# A helical minibinder against the regulatory protein TetR

## The binding surface

The surface covered by the binder lay mainly on helices of the regulatory protein TetR from Frankiaceae, where a patch of hydrophobic side chains was bordered by charged and polar ones. The binder was a 63-residue miniprotein that met this surface with two helices. All structures and effects reported here came from a structural model and, although plausible, are predictions that have not been checked by experiment.

Target sequence: MGTLADVSGGVQTGSLRDDLVAWLNTVRRHSIQTLSGRIMPRLLAEKEDHPDLFETYRRQVMVPARDRVGMLLRDGIVSGELCPDIDIEMIIDMLIGSVAYWQYTGHSRDVSGSRVTGVVDTVLRGIRRRSGPGAAGVSATG

Starting binder sequence: MSPEEKAFAKLKRRVRKFLPILAEDYDFGDPEDRKEYRQAVEFFEEMLRNEEKRVREILRAKA

Folding the sequences together gives this model.
């Protein structure tokens, strides 16, 4: 928690890509340390009987992480780097979900920073504003 | 106590009950498991400190 709170203080490197990579790496490291194999299954098992613990985790960890990346994406829309009509919540789910799926399938200890950059680059390729005469859209047609 | 303070006291009790349950998944004969469990305890202690800070800020805003 303190690690996420410490890095969420609004630092902007001037590169949306680098900021998204740094953010997702923070999510990944937290997931490995707190969501790896033992903690998350127990939190989920206790959720129905003791929802206050999971809700506190959601509020302290999940919501701020989503708010941070939401701010990065909105700034990218304002700057003109991102398409203005993207579904921000869906993009956040794609980014976080990639890390959560790795956790669920037992890959959490082997996840490398190169996978994080691959996820971010893939997502950005889909949501960046086209700068040329439809080059990205033309290449997407099969 | 305010509703926020009562909820925080309840959360503290919940964490204290949760940690022994979590510990059942660890082999304390294994040094790596001891380290991992210590990290989990530190995480939940930090979560409680953050929640206490939030409650204090809410109460200051109401005063």
């Amino acid at each position: 928690m303190g690690t996420l709170a410490d890095v969420s203080g609004g630092v902007q490197t001037g590169s949306l890509r680098d900021d998204l990579v740094a953010w997702l790496n923070t999510v990944r490291r937290h997931s490995i340390q707190t969501l790896s194999g033992r903690i998350m299954p127990r939190l989920l098992a206790e959720k129905e009987d003791h929802p206050d613990l999971f809700e506190t985790y959601r509020r302290q960890v999940m919501v701020p992480a989503r708010d941070r990346v939401g701010m990065l994406l909105r700034d990218g829309i304002v700057s003109g780097e991102l398409c203005p009509d993207i579904d921000i919540e869906m993009i956040i789910d794609m980014l976080i979900g990639s890390v959560a799926y790795w956790q669920y399938t037992g890959h959490s200890r082997d996840v490398s920073g190169s996978r994080v950059t691959g996820v971010v680059d893939t997502v950005l390729r889909g949501i960046r504003r086209r700068s040329g005469p439809g080059a990205a859209g033309v290449s997407a047609t099969g | 106590m305010s509703p926020e303070e009562k909820a925080f006291a309840k959360l503290k009790r919940r964490v204290r009950k949760f940690l022994p349950i979590l510990a059942e998944d660890y082999d304390f004969g294994d040094p790596e498991d001891r380290k991992e469990y210590r990290q989990a305890v530190e995480f939940f202690e930090e979560m409680l400190r953050n929640e206490e800070k939030r409650v204090r800020e809410i109460l200051r805003a109401k005063a």

In the starting complex, the binder's first helix laid Leu11, Phe18 and Leu22 along a strip that included target Thr56, Leu53, Leu43 and Ile39. Its second helix supplied Phe43, Phe44 and Met47, extending the covered area to target Tyr57, Gln60 and Val61. Around these contacts, the binder formed salt bridges with target Arg38, Arg42, Asp52, Arg59 and Arg109. Each variant carried one mutation, chosen by a script, and was compared with the parent sequence, meaning the best design up to that point.

## The polar border

The mutation E51R, in the binder's second helix, was predicted to be strongly deleterious. Glu51 had formed a salt bridge with target Arg59, whereas the arginine variant could not be placed reliably on the target. Reversing the charge probably turned an attraction into a repulsion, in a region where binder Arg54 already lay close to Arg59.

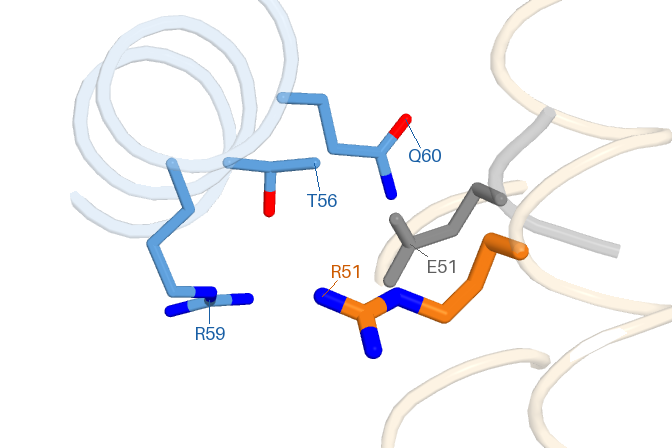
Binder mutation E51R beside target Thr56, Arg59 and Gln60, with the old side chain in gray, the new one in orange and target residues in blue. The close-ups each come from a single predicted structure, whose polar contacts are dashed; the text follows the consensus of the predictions, so the two can differ.

With R14S, in the first helix, the modelled interaction became stronger. Arg14 had rested against target His50 and Asp52, making a hydrogen bond to the former and a salt bridge to the latter. Serine made just a hydrogen bond to Asp52, but binder Leu11, Lys17 and Ile21 gained contacts with target Asp52, His50 and Glu46, respectively. The shorter side chain may have let the helix settle more closely. R14S was carried into the parent sequence.

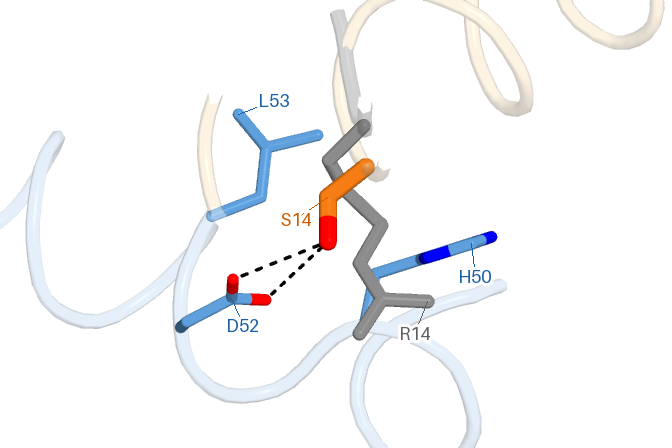
R14S with target His50, Asp52 and Leu53.

E51P made binding much less likely, by the model. In the parent sequence, Glu51 paired with target Arg59 and also hydrogen-bonded to Gln60; proline made no lasting contact. The binder shifted, and its Met47 lost a backbone hydrogen bond with Gln60. Proline lacks both the negative charge and the amide hydrogen that sustains a helix, so either loss could have contributed.

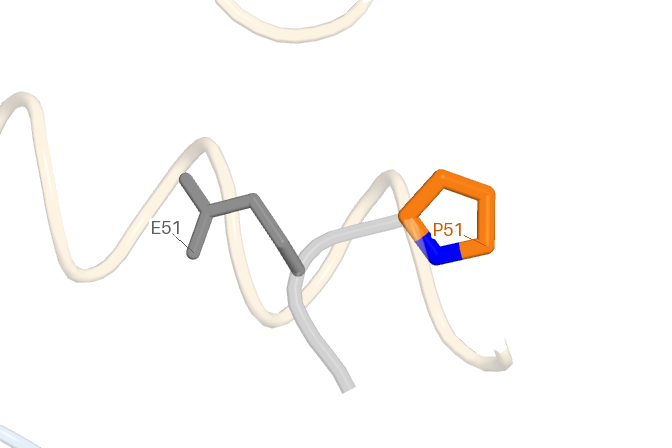
E51P, with the previous binder superimposed on the new pose and no target residue near enough to draw.

## The hydrophobic patch and its rim

F43I, in the second helix, was predicted to be neutral and was not retained. Phe43 had lain against target Tyr57 and Val61, while isoleucine kept Val61 and reached Gln33 and Thr34. Among other adjustments, binder Phe44 picked up the contact with Tyr57. The patch apparently could accommodate a different hydrophobic shape by redistributing its contacts.

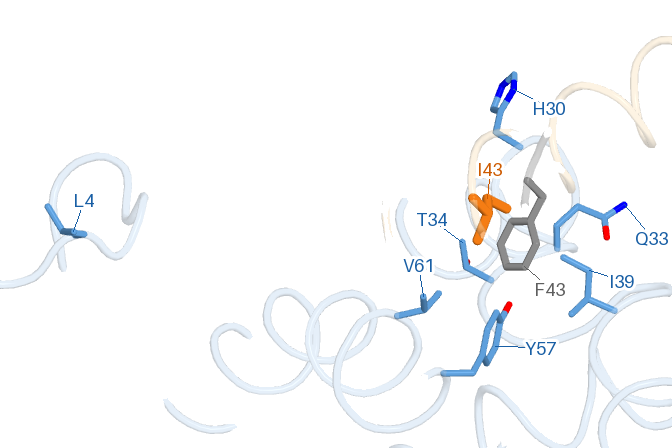
F43I among target residues including Gln33, Thr34, Tyr57 and Val61.

Shortening a first-helix side chain through I21V left the modelled interaction essentially unchanged. Valine touched target Arg42 and Glu46 just as isoleucine had, which suggested that the extra carbon added little. The parent sequence kept Ile21.

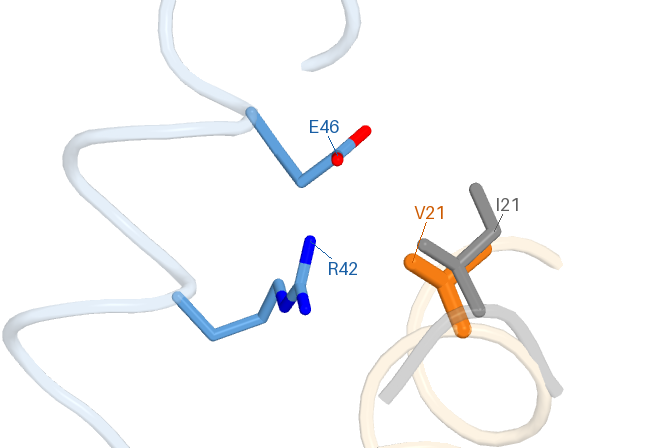
I21V beside target Arg42 and Glu46.

The F43K variant was far less likely to bind, according to the model. Where the phenyl ring had met target Tyr57 and Val61, lysine yielded no dependable arrangement of the complex. Given that isoleucine had been tolerated, the likely cause was the cost of stripping water from a charged group in nonpolar surroundings.

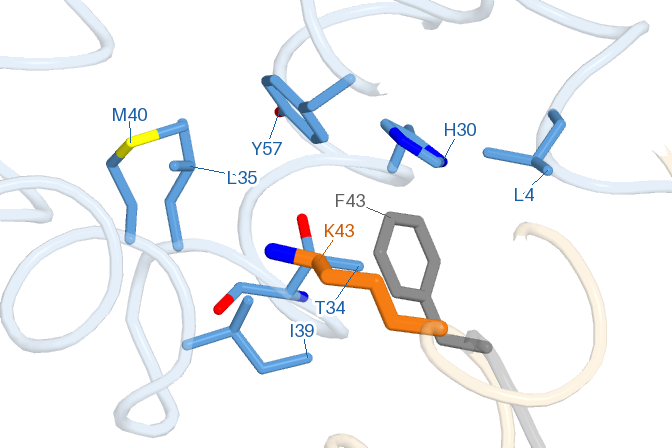
F43K superimposed on the earlier design's pose, with target residues including His30, Thr34, Ile39 and Tyr57.

In the first helix, S14Y weakened the modelled interaction greatly. Tyrosine leaned on target His50 and Leu53 but gave up serine's hydrogen bond to Asp52. Binder Leu11, Lys17 and Phe18 also lost their respective contacts with target Asp52, His50 and Leu53. The bulky ring seemed to hold its neighbours away from the surface, as arginine may have done.

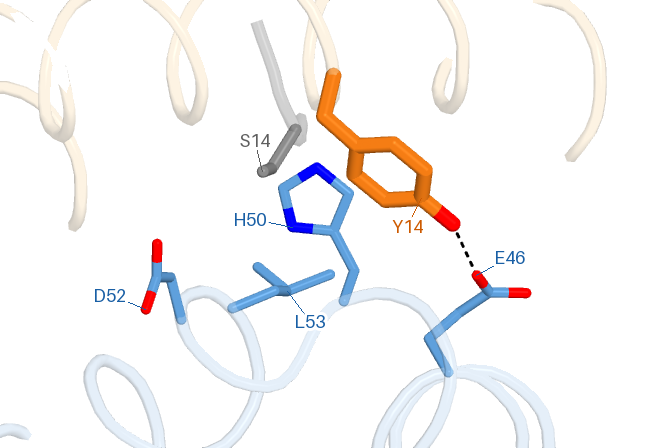
S14Y with target Glu46, His50, Asp52 and Leu53.

M47H, in the second helix, was predicted to be highly deleterious. Methionine had spanned target Leu53, Thr56, Tyr57 and Gln60. Histidine hydrogen-bonded to Thr56 and Gln60 but no longer reached Leu53 or Tyr57, and binder Leu11 came away from target Leu53 and Thr56. The new polar bonds presumably could not repay the lost hydrophobic packing.

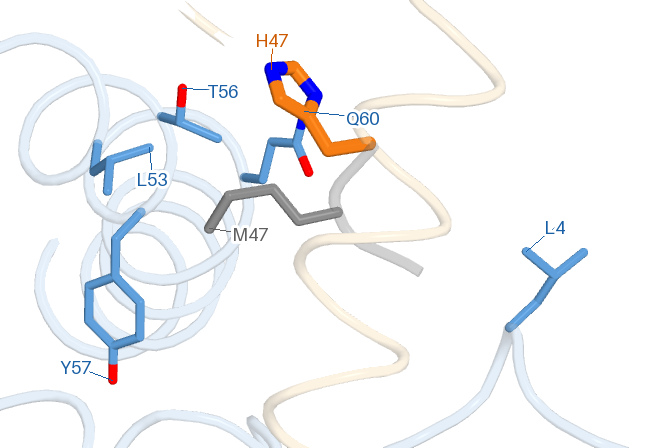
M47H with target Leu4, Leu53, Thr56, Tyr57 and Gln60.

The model judged binding less likely after F44Y, on the same helix. Both rings contacted target Ile39 and Leu53, so the contacts alone did not explain the decline. One possibility was that the added hydroxyl sat poorly beside aliphatic side chains that could offer it no hydrogen bond.

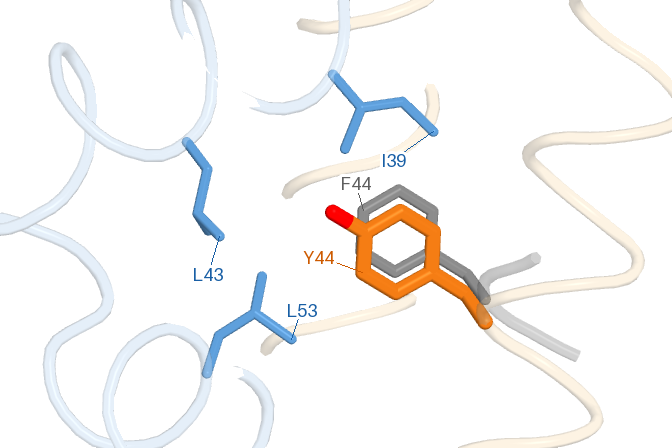
F44Y beside target Ile39, Leu43 and Leu53.

## Around target Asp52

The predicted effect of K10N, in the first helix, was neutral. Lys10 had formed a salt bridge with target Asp52, which the shorter, uncharged asparagine only grazed. Ion pairs at the edge of an interface often contribute little because water competes for both partners, and that may have applied here. Lysine remained in the parent sequence.

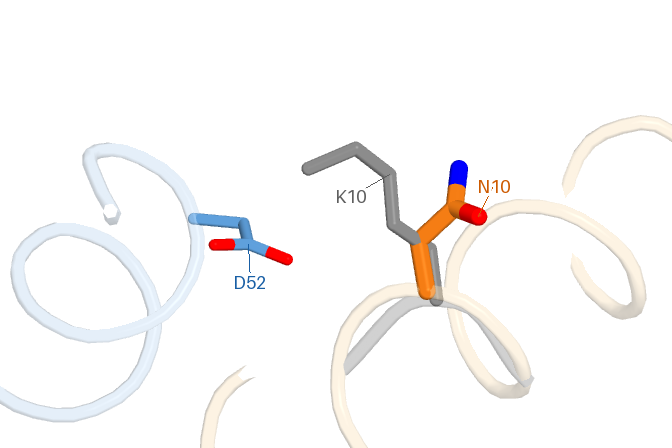
K10N and target Asp52.

S14T left the binder about as likely to bind, by the model, and was not adopted. Threonine preserved the hydrogen bond to target Asp52 while also fitting against His50 and Leu53. Taken with arginine and tyrosine, this pointed to a preference for a small, hydroxyl-bearing side chain at binder position 14.

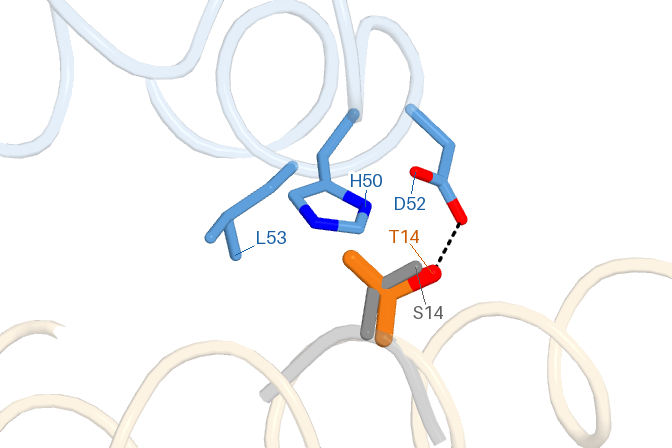
S14T with target His50, Asp52 and Leu53.

## The second helix and the preceding loop

With M47P, the modelled interaction became much weaker. Methionine's contacts with target Leu53, Thr56, Tyr57 and Gln60 gave way to a complex with no well-defined geometry. Proline was probably too short to fill the site and may also have distorted the helix carrying binder Phe43, Phe44 and Glu51.

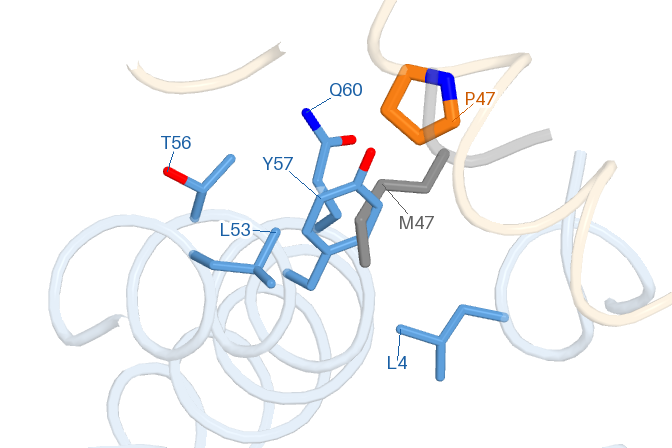
M47P with target Leu4, Leu53, Thr56, Tyr57 and Gln60.

The charge reversal E46K in the binder was predicted to be neutral. Neither the glutamate, in this parent sequence, nor the lysine held a persistent contact with the target. Unlike Glu51, this residue seemed to have no partner that depended on its charge, and it was left as glutamate.

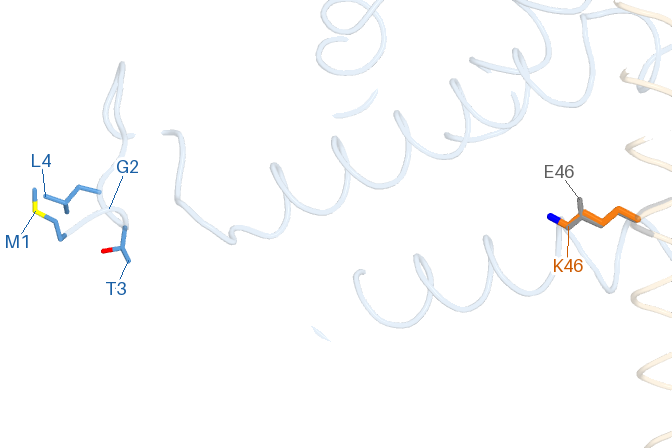
Binder mutation E46K near target Met1, Gly2, Thr3 and Leu4.

F44M neither strengthened nor weakened the modelled interaction appreciably, so Phe44 stayed. Methionine maintained the contact with target Leu53 but not that with Ile39. Because it was tolerated and tyrosine was not, nonpolar character appeared to matter more here than an aromatic ring.

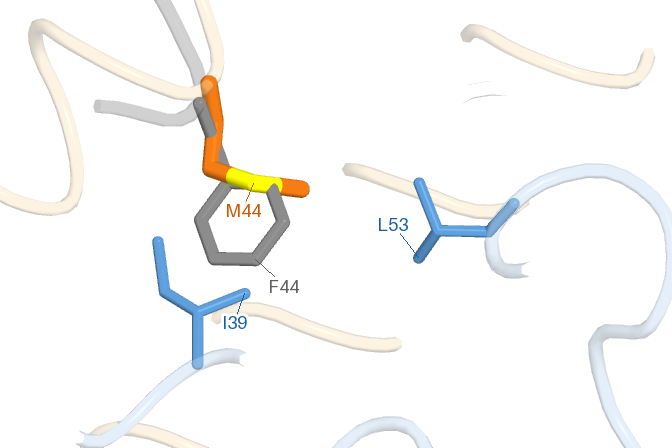
F44M beside target Ile39 and Leu53.

For M47W, the prediction was severely deleterious. Methionine had fitted among target Leu53, Thr56, Tyr57 and Gln60, but with tryptophan the model found no convincing placement of the binder. The rigid indole was probably too large. Together with histidine and proline, it suggested that this site needed a slender, flexible, nonpolar chain.

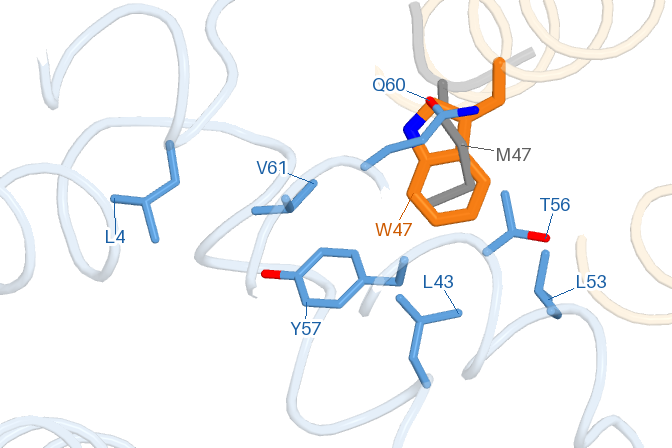
M47W among target residues including Leu53, Thr56, Tyr57, Gln60 and Val61.

D30S, in the loop between the binder's helices, was neutral in the model and was not kept. Neither aspartate nor serine engaged the target steadily, so removing the charge presumably had little bearing on the interface.

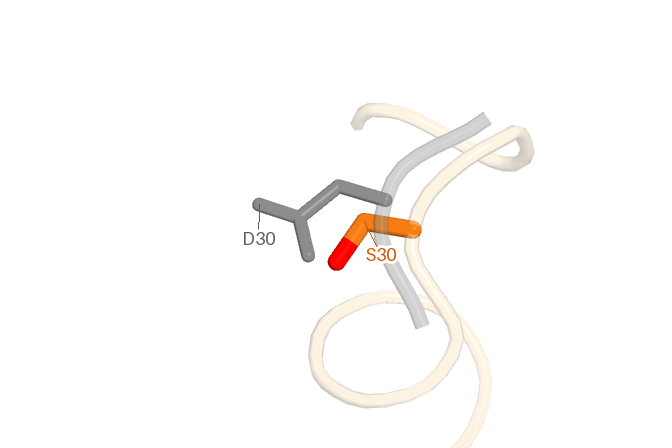
D30S, with no target residue close enough to be shown.

In the second helix, R49Y made predicted binding no more or less likely. Arginine had no stable partner on the target, and tyrosine acquired none. Extra aromatic surface seemed to offer nothing at this position, and the parent sequence was unchanged.

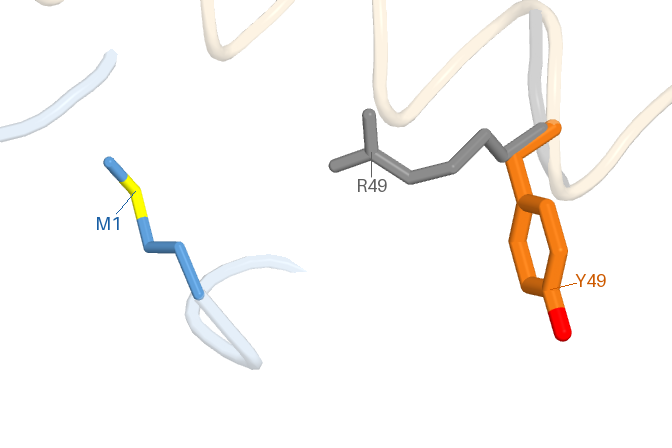
R49Y and target Met1.

## The first helix against target Leu53

F18V was predicted to be beneficial. Phe18 had contacted target Arg42, Leu43, Glu46 and Leu53, whereas valine sat against Glu46, His50 and Leu53. The change spread to the second helix, where binder Glu36 and Ala40 gained contact with target Leu35, and binder Phe43 with target Ser36. In exchange, binder Ile21 and Leu22 lost contact with target Arg42 and Ile39, respectively, and binder Asp25 lost a backbone hydrogen bond with target Arg38. The smaller residue may have allowed the two helices to seat better as a pair. F18V joined R14S in the parent sequence.

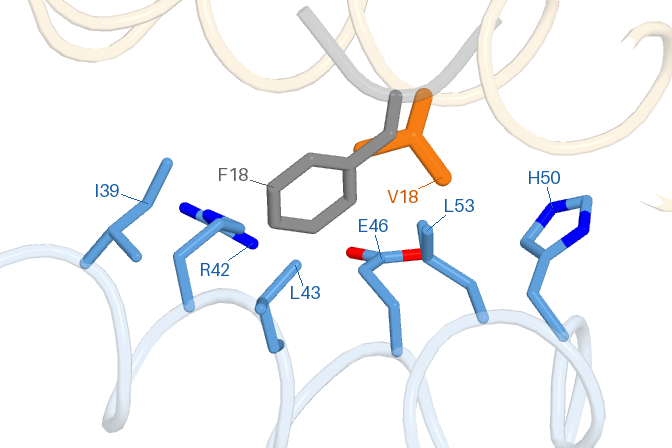
F18V with target Ile39, Arg42, Leu43, Glu46, His50 and Leu53.

L11E gave a weaker modelled interaction. Leucine had rested on target Asp52, Leu53 and Thr56; glutamate kept the latter two and hydrogen-bonded to Thr56. However, binder Ser14 lost its hydrogen bond to Asp52, and binder Glu36 and Ala40 parted from target Leu35, although some contacts with target Arg38 and Arg42 returned. A negative charge near both Asp52 and the nonpolar Leu53 plausibly unsettled the fit.

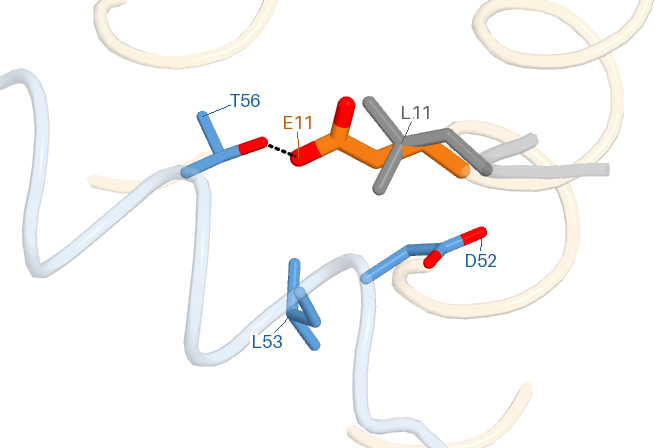
L11E beside target Asp52, Leu53 and Thr56.

## The interface as a whole

The best design carried R14S and F18V and, by the model, was far more likely to bind than the starting design.

Final binder sequence: MSPEEKAFAKLKRSVRKVLPILAEDYDFGDPEDRKEYRQAVEFFEEMLRNEEKRVREILRAKA

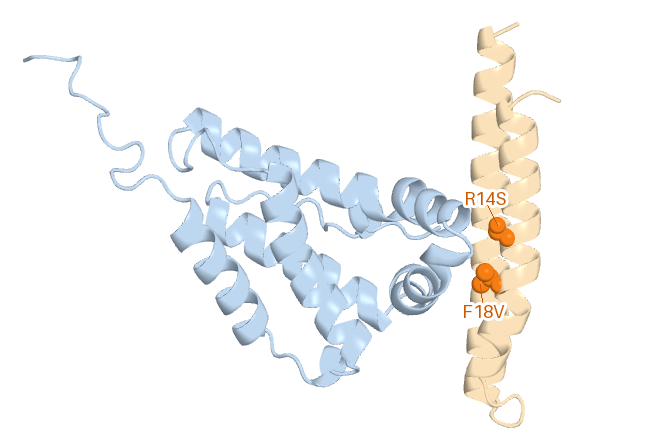
The final complex, with the target in pale blue, the binder in pale orange and the side chains changed by R14S and F18V as orange spheres.

The predictions favored a nonpolar centre built from binder positions 11, 43, 44 and 47, covering the region around target Ile39, Leu53 and Tyr57. Position 47 appeared especially demanding, since every replacement tried for methionine was strongly deleterious. Position 43 accepted phenylalanine or isoleucine, position 44 accepted phenylalanine or methionine, and position 11 did better with leucine than with glutamate.

Near target His50 and Asp52, the model preferred compact side chains on the first helix: serine or threonine at position 14, to hydrogen-bond with Asp52, and valine over phenylalanine at position 18. It also favored glutamate at binder position 51, opposite target Arg59, while the mutations tried at positions 10, 21, 30, 46 and 49 made little difference. On these predictions, the features to avoid in the binder were bulk at position 14, a charge like those tried at 11 and 43, tyrosine at 44, a ring at 47, a positive charge at 51, and proline in the contacting stretch of the second helix.